# Shaping a minibinder against a FeoA-like domain

The binder covers a strand edge and a neighboring leucine-rich helix on its target, a ferrous iron transporter FeoA-like domain-containing protein from unclassified Luteitalea.

Target sequence: MAKHAVSPAPSGVAQPAGSPIPLSSLRDGAIARFKATAELDPASCDLLRALGLTRECQLTLCKAGEPCIVQVRSTRIGLSQAVANGIMVVPESHEG

Starting binder, 63 residues: PNLSEFAKYYDPKYPNEPWVFIDGGLRFLVIYGDRVEAFEAKSSEEAVRLALEIMRRFREEAQ

Modelled complex:
Amino acid sequence: MAKHAVSPAPSGVAQPAGSPIPLSSLRDGAIARFKATAELDPASCDLLRALGLTRECQLTLCKAGEPCIVQVRSTRIGLSQAVANGIMVVPESHEG
Amino acid sequence: PNLSEFAKYYDPKYPNEPWVFIDGGLRFLVIYGDRVEAFEAKSSEEAVRLALEIMRRFREEAQ
């Protein structure tokens, strides 16, 4: 029953498909879906939402670095690295 | 931060779009070409209102 490779066989899969990562880790041209904000101030969160960054929306990373620029629908948003670190996304690794 | 540094970020892909820089507080920049307007807000609601208003004004002034 127990596999020898040492571990008891934990059968739980802890990994959902496409674990979220910080937006700041994407590279130019990457496409991802917005999942959540993490530890961002309310003004940043509310403005992001007003500019179109809503749950499950698709975004494109236009420019990594300083500033980080993303496109959400028809709107572009510039972000500091601190804010980009607080935006959690799931990269699209498959054709839509 | 030096506001003129943000104004010189001019990308031919986005020549006529105002855009907002979000730094992670209640202080924001709205950028259009070589124009930059900074503002502070008292609340998130005010931040949204001011950012959108400035963006609209920049587009109207450019026409």

The binder's first strand pairs with target G78 and S80. Its second helix lies against target D46, L47 and L51, while its first helix reaches target K63. All structures and binding outcomes here come from computation, not experiment.

Each trial edits the parent sequence, meaning the best design so far.

## Trial 1: L26T + A47V + V48F

Binder L26 and A47 graze target A43, while V48 rests on target D46, L47 and A50. What happens with a polar loop residue and bulkier side chains on the second helix?

Result: A large predicted loss. No reliable binding arrangement emerges, so crowding between the helices is only a possible explanation.

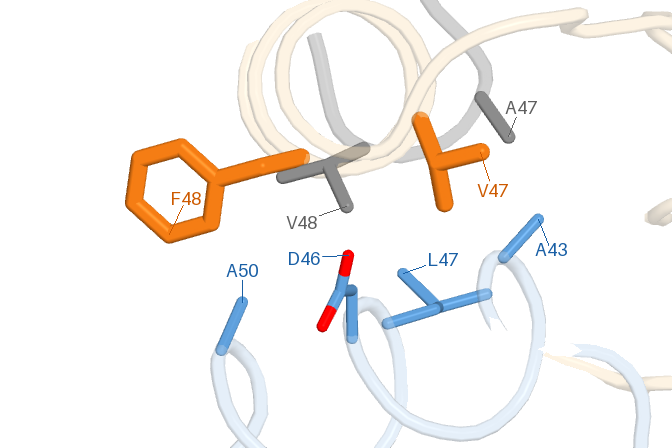
V48F and A47V near target A43, D46, L47 and A50, with old side chains gray, new ones orange and target residues blue. Here and below, any dashes link polar atoms that lie close in one sampled model; a bond that most other predictions lack is treated as absent in the text.

## Trial 2: P18F + V36S + A51L

Binder P18, in a loop, and V36, in the third strand, lack steady target contacts; helical A51 touches target L47. How does replacing them fare?

Result: The calculation strongly favors the set, which becomes the parent sequence. Binder F18 forms a backbone hydrogen bond with target R76, binder L51 meets target L47 and L51, and binder F6 gains packing as W19 and F21 lose some. Extended strand pairing and fuller hydrophobic coverage may both contribute.

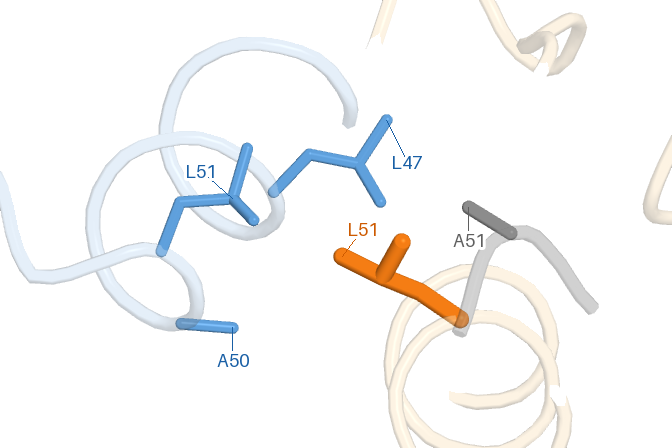
Binder A51L beside target L47, A50 and L51.

## Trial 3: F6M + F18Y + I22R

Binder F6 covers target E66, P67, L79 and S80, F18 pairs with target R76, and I22 sits among target L47, L48 and L79. What follows from edits that include a charge on the first strand?

Result: They are predicted to destabilize the complex greatly. Binder R22 forms a salt bridge with target D41 but loses isoleucine's packing and backbone bonds. That probably outweighs the new backbone bond from Y18 to target S74.

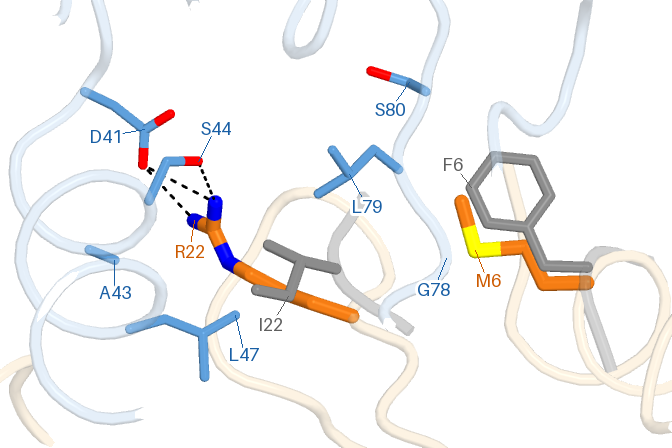
I22R and F6M with target D41, S44, L47, L79 and S80.

## Trial 4: G24E + G25S

Binder G24 and G25, where the first strand ends, skim target D41 and S44. What does giving them side chains do?

Result: The pair is predicted to be very harmful. Neither new residue holds a target contact, and binder I22 loses target L48 and its bond to target S80. The turn may need glycine's small size or flexibility.

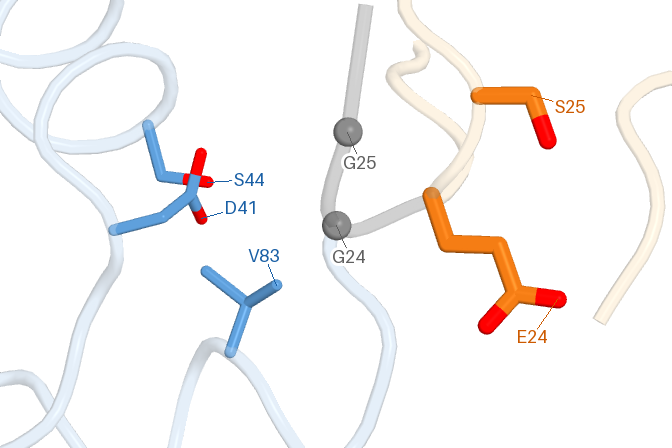
G24E and G25S near target D41, S44 and V83.

## Trial 5: Y14W + M55L

Binder loop residue Y14 leans on target R76, and helical M55 on target L51. How do a larger ring and a branched side chain compare?

Result: The calculation strongly disfavors them. Binder W14 still meets target R76, but L55 hardly reaches target L51, and binder E17 loses a hydrogen bond to target Q71. Methionine's length may matter.

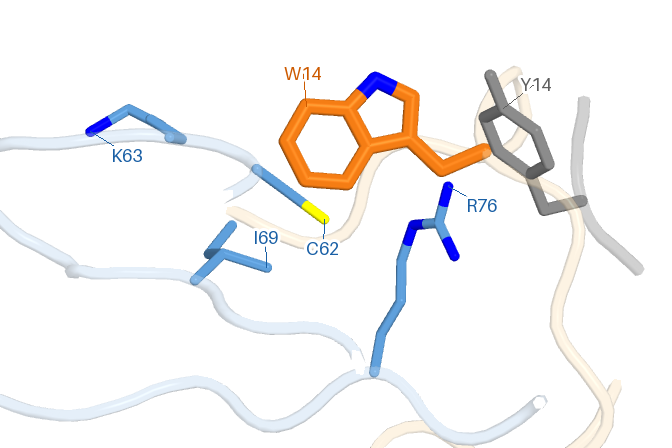
Y14W with target K63, I69 and R76.

## Trial 6: F18M + F21L + S44N

Binder F18 pairs with target R76, F21 lies over target G78, and binder S44 touches target A43 and hydrogen-bonds to target D46. What if the rings go and the serine grows?

Result: The predicted loss is large. The model cannot place the binder reliably, leaving the cause unresolved.

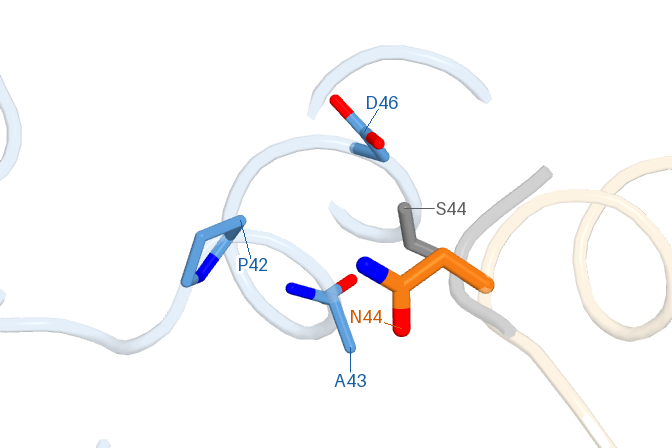
Binder S44N beside target P42, A43 and D46.

## Trial 7: Y9D + F18L + L26K

Binder Y9 rests against target K63 and P67, F18 bonds to target R76, and L26 touches target A43. How do new charges and a leucine fare?

Result: Strong destabilization is predicted. Binder D9 gains a salt bridge to target K63 and L18 keeps its backbone bond, but K26 leaves target A43 and binder E17 loses target Q71. A surface salt bridge, competing with water, may repay little.

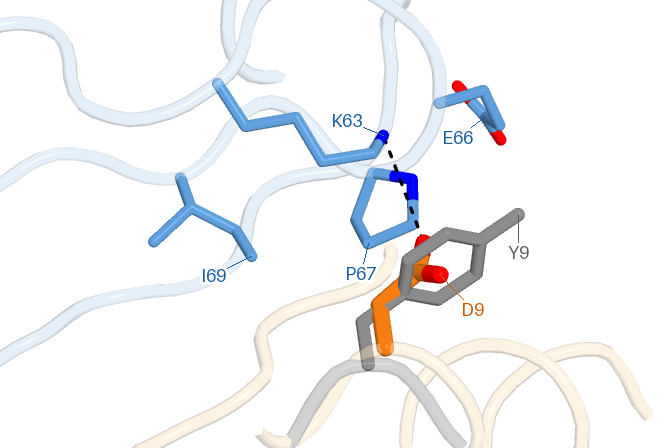
Y9D with target K63, E66, P67 and I69.

## Trial 8: F6M + F28V

On the binder's first helix, F6 contacts target E66, P67, L79 and S80; on its second strand, F28 contacts target L47. What does removing these rings do?

Result: A predicted gain, and both edits join the parent sequence. Binder M6 retains most contacts, P1 takes over target E66, and V28 still meets target L47, although binder I22 loses its bond to target S80. These contacts do not clearly explain the gain.

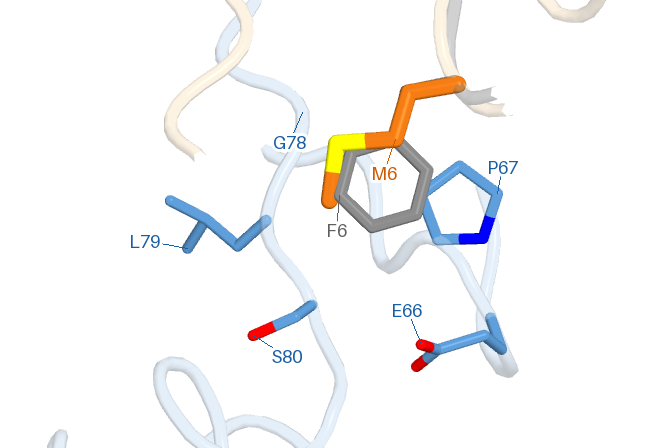
F6M with target E66, P67, L79 and S80.

## Trial 9: Y9R + E17D + F18E

Binder Y9 touches target K63 and P67, E17 forms a salt bridge with target R76, and F18 meets target T75 and R76. How does a more charged surface perform?

Result: It is heavily disfavored by the calculation. Binder D17 keeps the salt bridge and E18 hydrogen-bonds to target T75, but R9 loses tyrosine's packing, perhaps repelled by target K63.

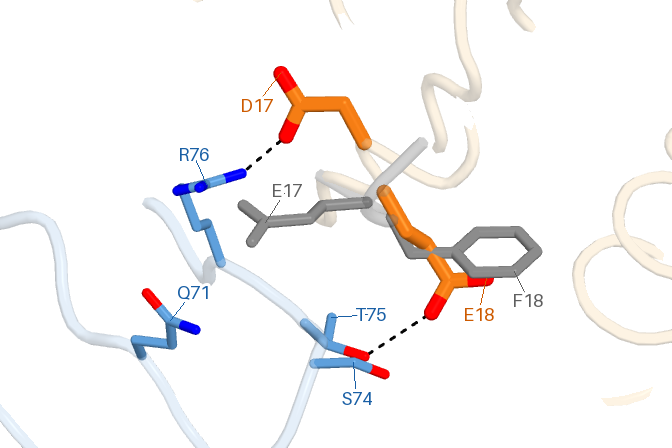
F18E and E17D near target Q71, S74, T75 and R76.

## Trial 10: M6F + F18P

Binder M6 lies against target P67, L79 and S80, and F18 against target T75 and R76. What happens when both revert to their starting residues?

Result: Reverting is predicted to be very harmful. Binder P18 retains the contacts, and F6 replaces P1 at target E66, so contacts explain little. Proline may strain the entry into the strand.

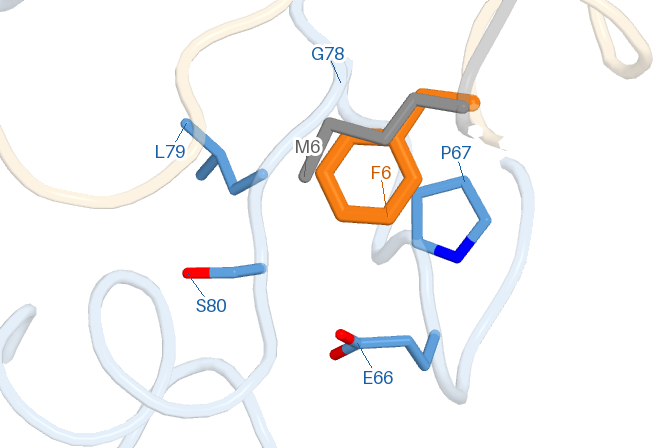
M6F with target E66, P67, L79 and S80.

## Trial 11: F18I + G25N + V28T

Binder F18 touches target T75, G25 brushes the target helix, and V28 meets target L47. What comes of an isoleucine and two polar replacements?

Result: The set is predicted to destabilize the complex. Binder I18 keeps its backbone bond but loses target T75, N25 has no steady contact, and T28 only grazes target L47. Reduced nonpolar packing is a plausible cause.

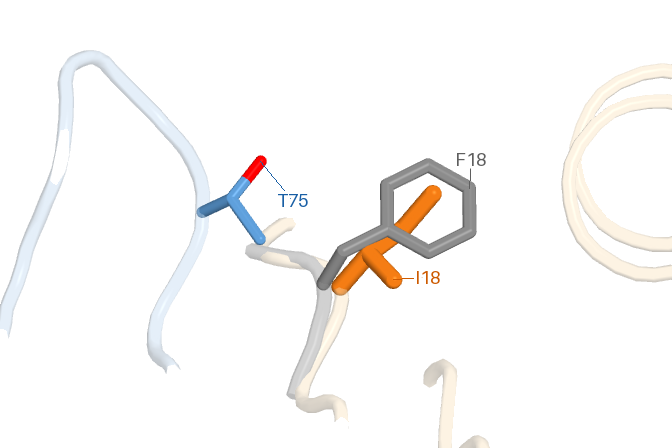
F18I beside target T75.

## Trial 12: Y14Q + E17Y + I22M

Binder Y14 and E17 engage target R76, while I22 nestles against target L47 and L79. Does moving the tyrosine and adding methionine matter?

Result: The edits are predicted to be harmless, with no clear gain, so the parent sequence stays. Binder Y17 trades the salt bridge for packing, and M22 also reaches target S44, L48 and I77. These additions may offset the fading contact at binder position 14.

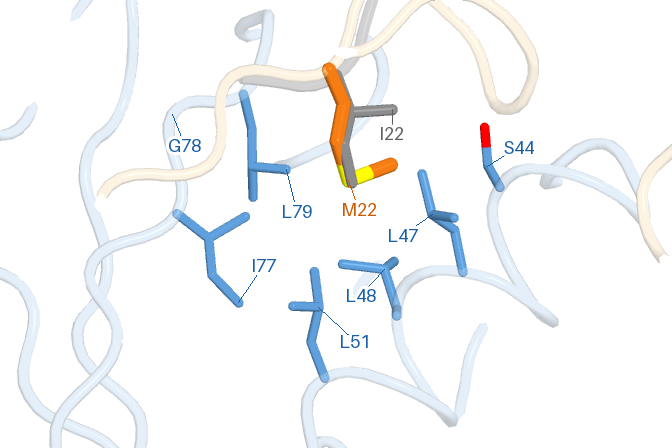
I22M among target S44, L47, L48, I77 and L79.

## Trial 13: Y14K + W19Q

Binder Y14 and first-strand W19 both touch target R76, and W19 also meets target I69. What if flexible polar residues replace them?

Result: The prediction is essentially unchanged, and neither edit is kept. Binder Q19 hydrogen-bonds to target R76, possibly compensating for reduced packing and the lost salt bridge from binder E17.

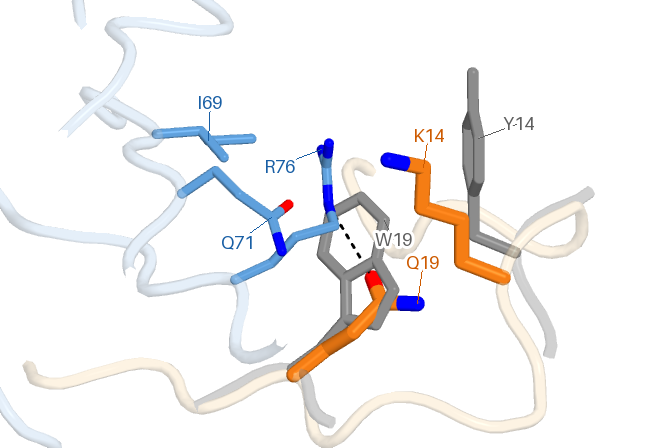
W19Q and Y14K near target I69, Q71 and R76.

## Trial 14: F21I + I22L

Binder F21 covers target G78, and I22 contacts target L47 and L79. How do other hydrophobic shapes fare in this strand?

Result: They bring a large predicted loss. Binder L22 gains contacts, but I21 scarcely reaches target G78. Glycine leaves a flat, open spot that an aromatic ring may cover better, though neither edit is tested alone.

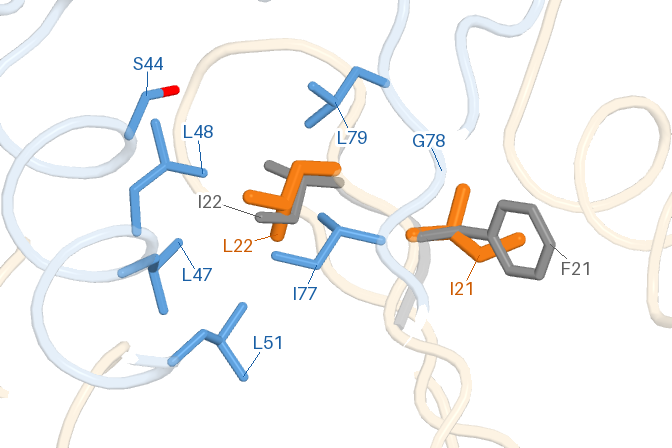
I22L and F21I with target L47, L48, I77, G78 and L79.

## Trial 15: W19Q + D23A + L26G

Binder W19 touches target I69 and R76, strand residue D23 has no steady partner, and L26 meets target A43. What does shrinking all three do?

Result: The set is predicted to stabilize the complex and becomes the parent sequence. Binder Q19 stays against target R76, I22 and A23 gain backbone hydrogen bonds to target S80, and I22 reaches target I77. The strand may seat better, outweighing contacts lost elsewhere.

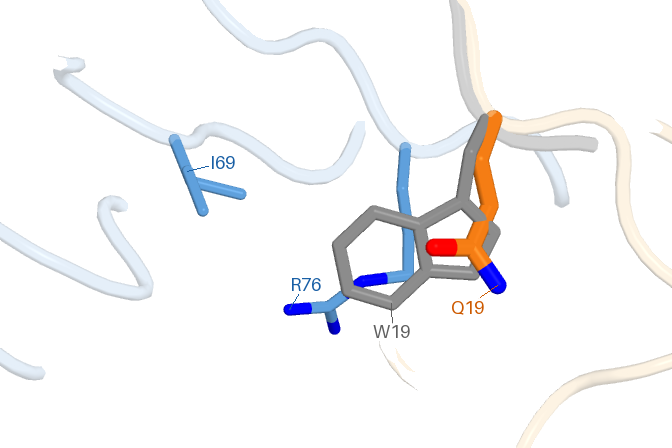
W19Q beside target I69 and R76.

## Trial 16: F18I + A23L + G26K

Binder F18 and A23 bond through their backbones to target R76 and S80, respectively, while G26 skims target A43. What follows from a branched residue at 18 and more bulk around the turn?

Result: The calculation strongly disfavors this set. Binder K26 gains packing against target A43, but L23 loses the bond to target S80 and I22 loses target I77. Added bulk may lift the strand's end.

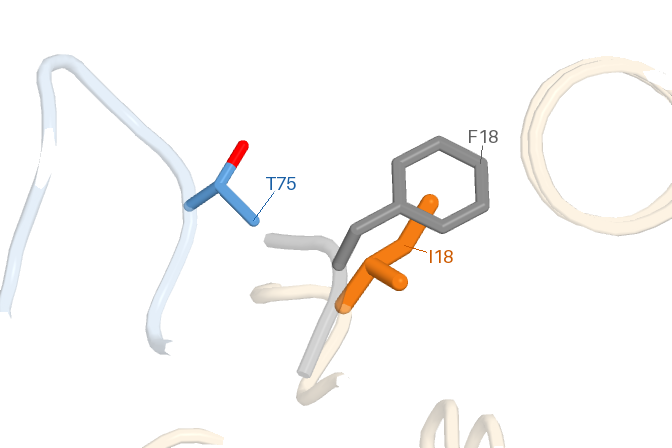
F18I next to target T75.

## The best design and what this target wants

The best design comes from trial 15 and carries F6M + P18F + W19Q + D23A + L26G + F28V + V36S + A51L. It shows a large predicted gain over the start, with a confidently modelled interface.

Final binder: PNLSEMAKYYDPKYPNEFQVFIAGGGRVLVIYGDRSEAFEAKSSEEAVRLLLEIMRRFREEAQ

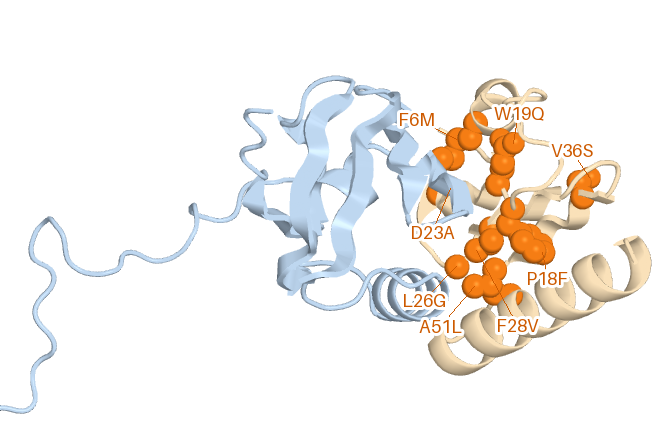
The final complex, with the target pale blue, the binder pale orange and side chains that differ from the start as orange spheres.

The predictions favor a binder strand that pairs with target R76, G78 and S80, flanked by hydrophobic side chains. Binder V20, I22, V28, L51 and M55 cover the leucines of the target helix, and methionine also appears tolerated at 22. Binder F21 covers target G78, binder M6 meets target L79, and binder S44 hydrogen-bonds to target D46.

Because edits come in groups, preferences at single positions remain inferences. On the binder, the calculations favor tyrosine at 9, phenylalanine at 18 and 21, a small residue at 23 and glycines at 24 and 25, while 14 and 19 accept polar replacements. They argue against charge at 9 or 22, bulk at 23 through 25, and trading hydrophobic packing or backbone pairing for a salt bridge.